Researcher: The target is a CsgD-family DNA-binding transcriptional regulator from Aureimonas jatrophae, possibly just one domain of it. The binder is an 82-residue minibinder.

Target sequence: MQESQRRSEVELPTVEDMRTAWGMTPAESRLAVLMLKPMSLQDASRHLGISIETARTHLKALFAKTQTNRQAELVIRLLATARQ

Starting design: DDDDEDEEKKGYWALLEIIARALKIYRRLERELKKSKSKKKKKILKKALKEVRKILRKLLKILIKFLKKLDDDDDDWEDDDD

Here is the predicted structure of the unmutated complex.
């Protein structure tokens, strides 16, 4: 029986789930968590205190490790790792 | 109300919820396929997995449009190596 649970209905992967599944570095995993949220890469870089160029480097590494080549595919792959 | 940022974010989270539910169904079907010893049941499960993959492809297209819209501002006029 479903009760009234609305907030945080999306089950997001933990940092550990993503690192284990894809072999991410700590820096890459911090970016990956933010890429699941509705924010631009520029906003994510600000949030992390890194340059946009560094964020792009991390994103490219994430694409390579998850075998994706666009952010939308990355998001779906990361959501798929929310299996514990 | 048209430029309401909250409405865009609401749409994003709703889309992610649908994707997450489809992924849950996909993972459940995969587990059932692995567990099944019946050739007939495996065939049914493979068919169901195919249908869920089609749904996920459609959801991916929608997500691509959303993320493109989210980053579709005019601040990119110089950072591609002019």
């Amino acid at each position: 029986m479903q009760e009234s649970q609305r907030r945080s209905e999306v089950e997001l992967p933990t940092v550990e789930d993503m690192r284990t599944a894809w072999g991410m570095t700590p820096a890459e995993s911090r970016l990956a968590v933010l890429m699941l949220k509705p924010m631009s890469l520029q906003d994510a870089s600000r949030h992390l205190g890194i340059s946009i160029e560094t964020a792009r480097t991390h994103l490219k590494a994430l694409f390579a490790k998850t075998q994706t080549n666009r952010q939308a595919e990355l998001v779906i792959r990361l959501l798929a790792t929310a299996r514990q | 109300d048209d430029d309401d940022e909250d409405e865009e974010k609401k749409g994003y989270w709703a889309l992610l919820e649908i994707i997450a539910r489809a992924l849950k169904i996909y993972r459940r079907l995969e587990r059932e396929l692995k567990k099944s010893k019946s050739k007939k049941k495996k065939k049914i499960l493979k068919k169901a997995l195919k249908e869920v993959r089609k749904i996920l492809r459609k959801l991916l297209k929608i997500l691509i449009k959303f993320l493109k819209k989210l980053d579709d501002d005019d601040d990119d006029w110089e950072d591609d190596d002019d």

Where is the site?

Modeller: The binder's first helix lies against the target's L36, K37 and P38, and reaches L79 and A80. Its second helix covers the target's R70 to I76 stretch and also meets P38 and M39. All structures and binding effects here are computed predictions, not measurements.

Researcher: With W77Y, is binding tightened or loosened?

Modeller: Tightened, by the look of the prediction, so Y77 is carried forward. Neither tryptophan nor tyrosine at this spot in the second helix touches the target steadily, so the contacts don't explain the gain.

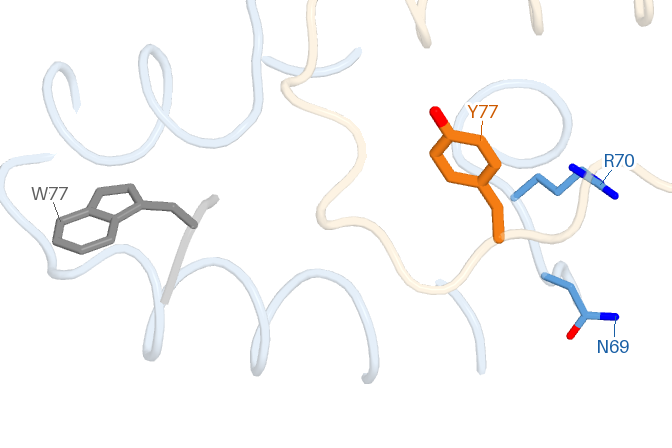
W77Y near target N69 and R70, with the old binder laid onto the new pose, the old side chain gray, the new one orange and target residues blue. In every panel, a dashed line is a polar contact in that particular model; the description keeps to bonds found in a majority of the models.

Researcher: Do Y12W, I19E and L67I together improve or spoil binding?

Modeller: They are predicted to spoil it badly, and the variant is dropped. In the best design so far, Y12 rests on target L36, K37 and P38 and hydrogen-bonds to the L36 backbone. I19 lies on target I76 and L79, and L67 on target Q71 and A72. The variant has no reliable pose. A charge against that greasy I76 and L79 surface is a plausible cause, but no substitution is isolated.

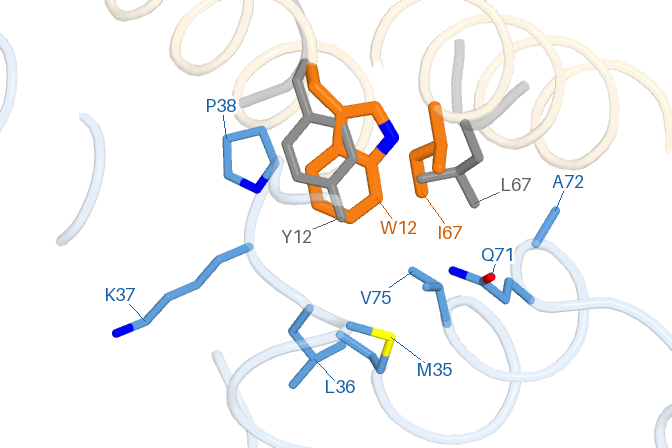
Y12W and L67I by target M35 to P38, Q71, A72 and V75, with the variant laid onto the earlier pose.

Researcher: How do L60K, L67V and D74M affect recognition of the target?

Modeller: Predicted recognition suffers, so they aren't kept. K60 forms a salt bridge with target E73 but gives up the leucine's contact with A72. V67 still meets target Q71 and A72, and M74 reaches target L41, L59 and Q71, where aspartate had no steady partner. However, binder I19 and L23 both lose target I76. The lost hydrophobic contact may outweigh the additions.

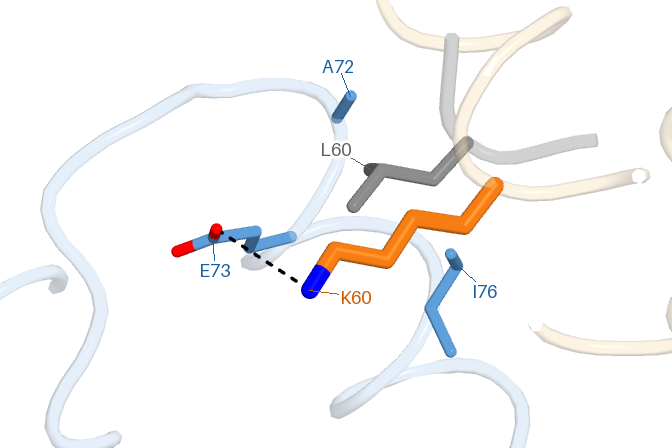
L60K with target A72, E73 and I76.

Researcher: Do K10E, E17D and L23E tighten or loosen binding?

Modeller: They loosen it greatly in the prediction, leaving no dependable pose, and are discarded. All are in the first helix, where K10 has no steady contact and E17 only grazes target V10. L23 sits against target I76, L79 and A80, so I suspect L23E most: a carboxylate would give up water there without finding a charged partner.

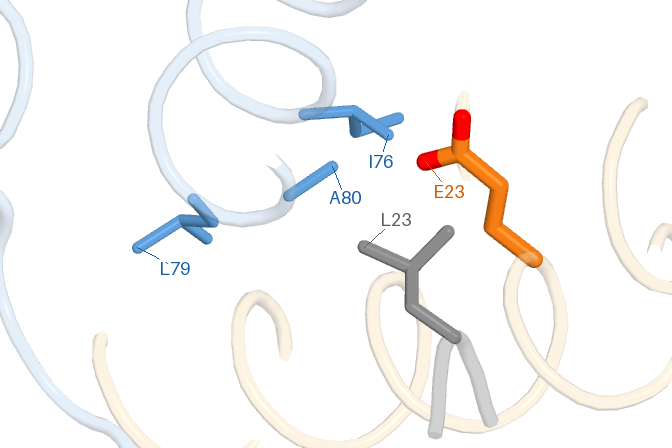
L23E with target I76, L79 and A80.

Researcher: Is binding improved or spoiled by K9R, L70M and E78D?

Modeller: It is expected to be badly spoiled, so the best design so far stands. K9 rests on target P38, which R9 only brushes. L70 spans target P38, M39 and S40, while M70 retains just P38. Position 78 makes no steady contact either way, and binder I19 loses target I76. A weaker hold on the P38 loop could explain this, though the blame can't be divided.

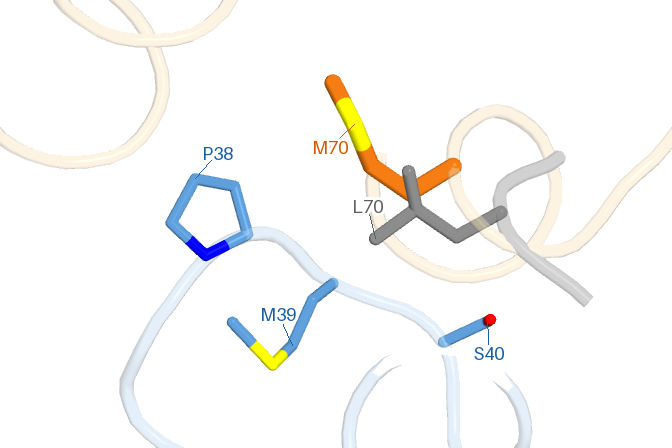
L70M with target P38, M39 and S40.

Researcher: What does R27F do to recognition?

Modeller: Predicted recognition improves, and F27 joins the best design so far. R27, in the first helix, hydrogen-bonds to the backbone of target A80 but sits close to target R83, another positive charge. Phenylalanine gives up that bond and lies against target A80, R83 and Q84. It probably helps by replacing repulsion with a broad contact surface.

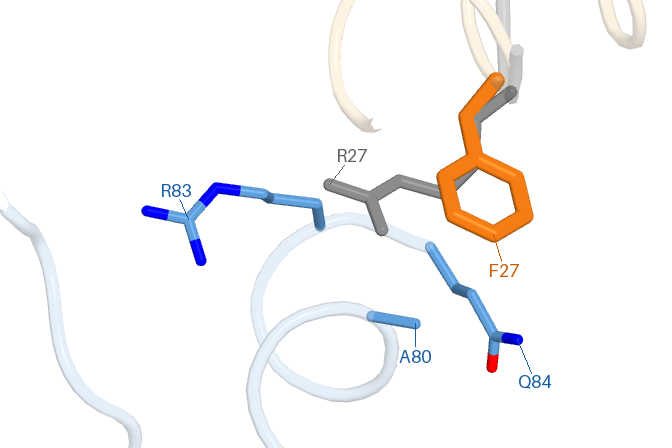
R27F with target A80, R83 and Q84.

Researcher: With Y12L, K24Q and L67S, is binding tighter or looser?

Modeller: Far looser, as modelled, and they are rejected. No trustworthy pose emerges. K24 hardly reaches target R83, but the other substitutions remove the ring on target L36 to P38 and put a small polar group where leucine covered target Q71 and A72. Either loss could matter.

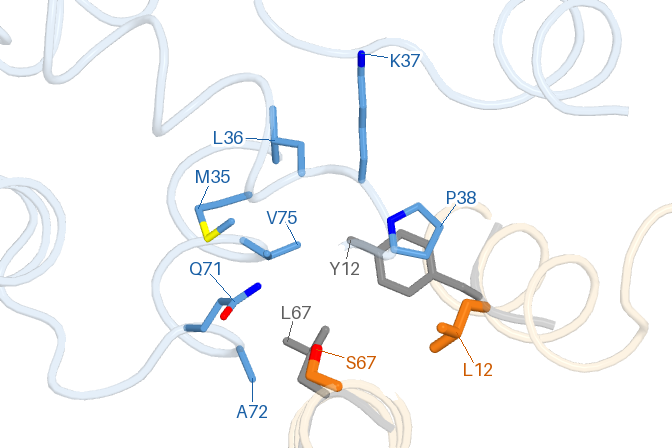
Y12L and L67S by target M35 to P38, Q71, A72 and V75, with the variant laid onto the earlier pose.

Researcher: Does K10A tend to improve or spoil binding?

Modeller: It seems to do neither in the prediction, so K10 stays. Neither lysine nor alanine has a steady target partner, which suggests this side chain contributes little to the interface.

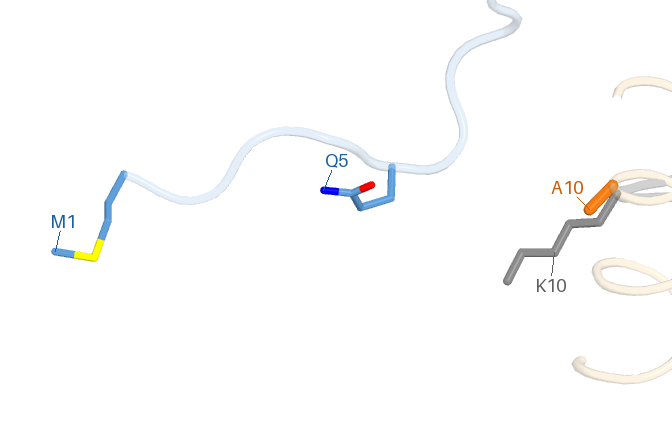
K10A near target M1 and Q5.

Researcher: How does K10E alone affect recognition?

Modeller: Predicted recognition looks essentially the same, and it isn't adopted. Glutamate makes no steady contact either. Since reversing the charge is tolerated, the earlier collapse more likely came from L23E or E17D.

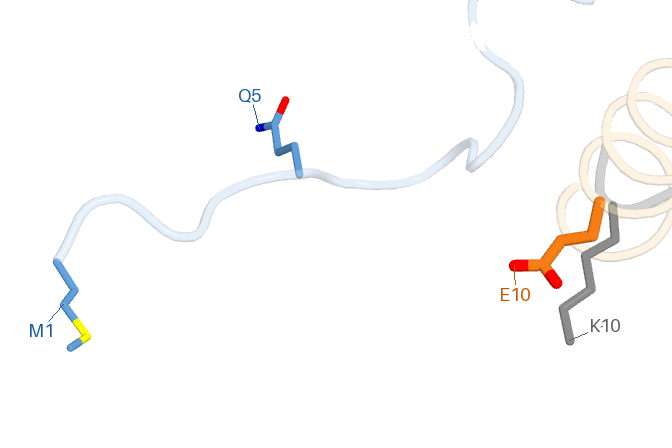
K10E near target M1 and Q5.

Researcher: Does F27Y tighten or loosen binding?

Modeller: Seemingly neither, as computed, so F27 remains. Tyrosine keeps the contacts with target A80, R83 and Q84 and adds a hydrogen bond to Q84, while the backbone of binder A20 gains one to target R83. Such bonds may do little more than replace bonds to water.

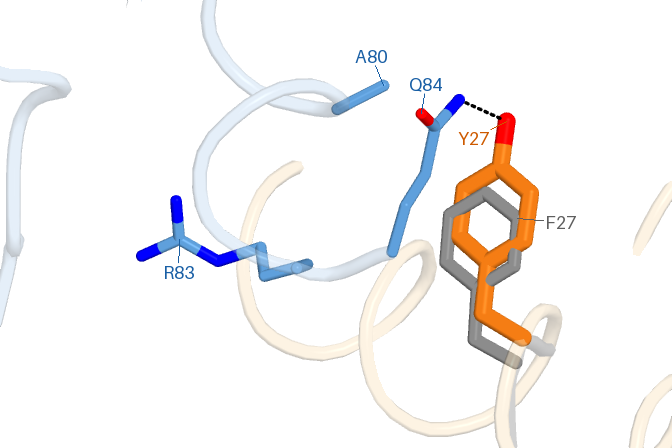
F27Y with target A80, R83 and Q84.

Researcher: Do L60N, I64D and D71N improve or spoil binding?

Modeller: They are predicted to improve it, and all are carried forward. In the second helix, D64 turns isoleucine's contact with target R70 into a salt bridge and still touches A72. D71 only skimmed target S40 and L41, whereas N71 rests on S40 and hydrogen-bonds to target Q71 and the L41 backbone. N60 keeps target I76 but loses A72 and E73.

Elsewhere, binder L70 picks up target S40, F27 loses target R83 and Q84, and K68 comes near the like-charged target R70. Well-matched polar partners plausibly outweigh the losses, but no single substitution can be credited.

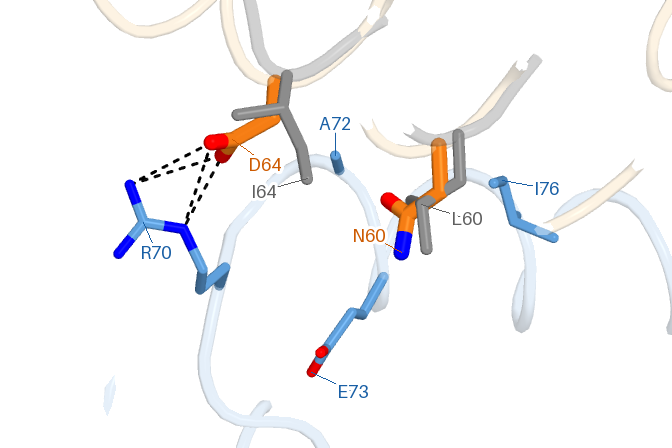
L60N and I64D with target R70, A72, E73 and I76.

Researcher: What is the effect of L70I on recognition?

Modeller: It looks essentially unchanged in the model, and L70 is retained. Isoleucine covers target P38, M39 and S40 just as leucine does, so either branched hydrophobic side chain appears to fit this loop.

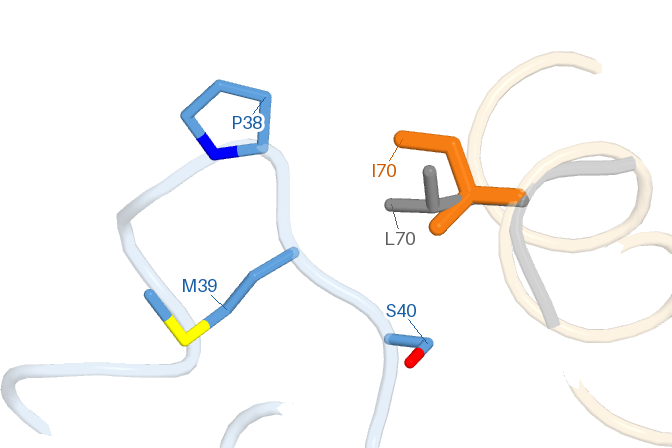
L70I with target P38, M39 and S40.

Researcher: With D6P, is binding tightened or loosened?

Modeller: Apparently neither, by the prediction, so D6 stays. Neither residue contacts the target steadily. Binder E17 gains target E9 and V10, while L16 loses V10. Proline can break a helix, but is perhaps tolerated this near the start of one.

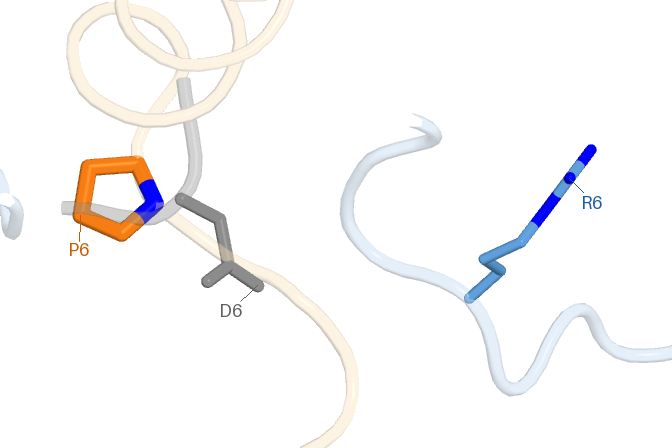
D6P near target R6.

Researcher: Does D74G improve or spoil binding?

Modeller: It is expected to do neither, and isn't kept. D74 now hydrogen-bonds to target S40 and touches S40 and Q42, but lies near the negative target D43. Glycine loses all of this, so the favorable and unfavorable contacts may roughly cancel. Target V10 again trades binder L16 for E17.

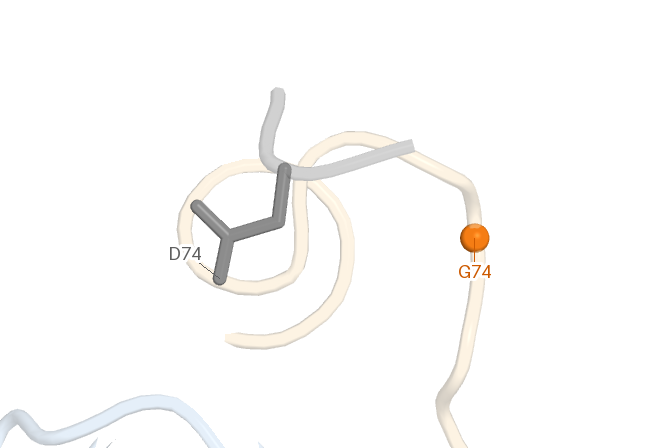
D74G, with the old binder laid onto the new pose and no target residue close enough to draw.

Researcher: How do Y12F, E78T and D82Q affect recognition?

Modeller: Predicted recognition is about the same, so the best design so far holds. F12 still lies on target L36, K37 and P38, without the hydrogen bond to the L36 backbone. Binder W13 loses target L12, and positions 78 and 82 have no steady contacts before or after. Tyrosine's hydroxyl looks dispensable, at least in this combination.

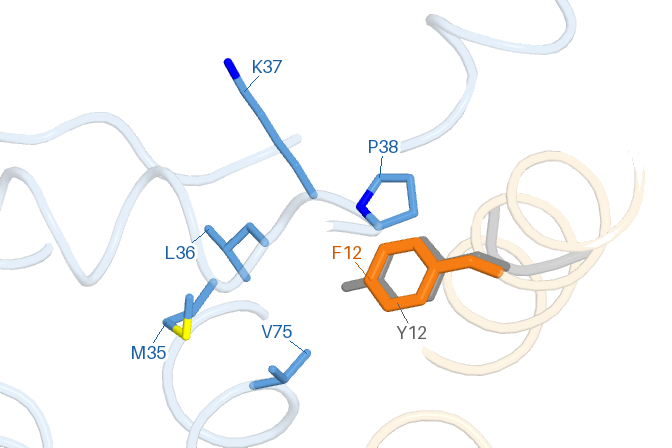
Y12F with target M35 to P38 and V75.

Researcher: Is binding tightened or loosened by D79A?

Modeller: Seemingly neither, in the model, and D79 stays. Alanine touches target F63, where aspartate had no steady partner, but a methyl group probably buries too little surface to matter.

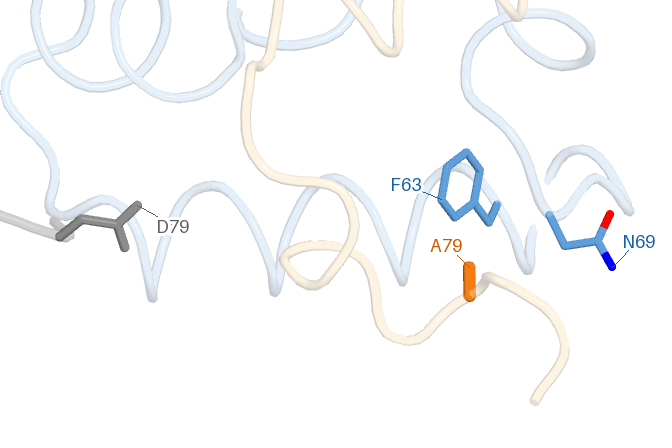
D79A near target F63 and N69, with the old binder laid onto the new pose.

Researcher: Does Y12E tend to improve or spoil binding?

Modeller: It is predicted to spoil it severely, and is discarded. Glutamate keeps none of tyrosine's steady contacts with target L36, K37 and P38. The pose shifts, with binder K9 losing target P38 and W13 losing K37 and P38. Given that phenylalanine is tolerated, the ring probably helps seat the first helix on this loop.

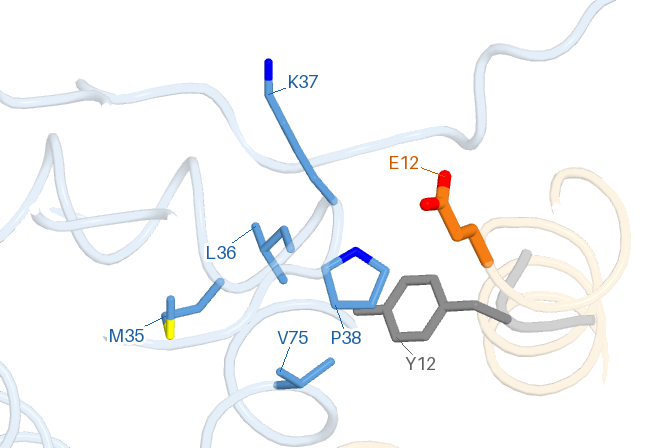
Y12E with target M35 to P38 and V75.

Researcher: Which design is best overall?

Modeller: The one carrying R27F, L60N, I64D, D71N and W77Y. Its predicted binding is far better than the starting design's, and its interface is modelled with confidence.

Final design: DDDDEDEEKKGYWALLEIIARALKIYFRLERELKKSKSKKKKKILKKALKEVRKILRKLNKILDKFLKKLNDDDDDYEDDDD

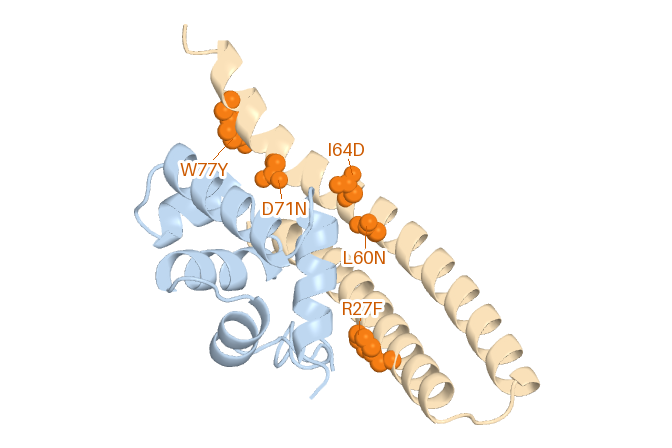
The whole final complex, with the target pale blue, the binder pale orange and side chains that differ from the start as orange spheres.

Researcher: What does this target want from a binder?

Modeller: The predictions favor tyrosine or phenylalanine at binder position 12, with K9 and W13 alongside, against the target's L36 to P38 stretch. Leucine or isoleucine at 70 covers that loop from the second helix. Hydrophobic I19 and L23 suit target I76 and L79, and an aromatic at 27 suits the area around target A80 better than arginine. L63 and L67 cover target A72. Every variant replacing L67 fares worse, though always with other substitutions present.

Polar side chains are favored where they have partners: D64 at target R70, and N71 at target Q71 and the L41 backbone, both supported only as a set with N60.

The predictions argue against glutamate at 12 and, less directly, against acids at 19 and 23 or bulkier tryptophan at 12. Changes at 6, 10, 74 and 79 offer no predicted gain, and an added contact counts for little if the hold on target P38 or I76 is lost.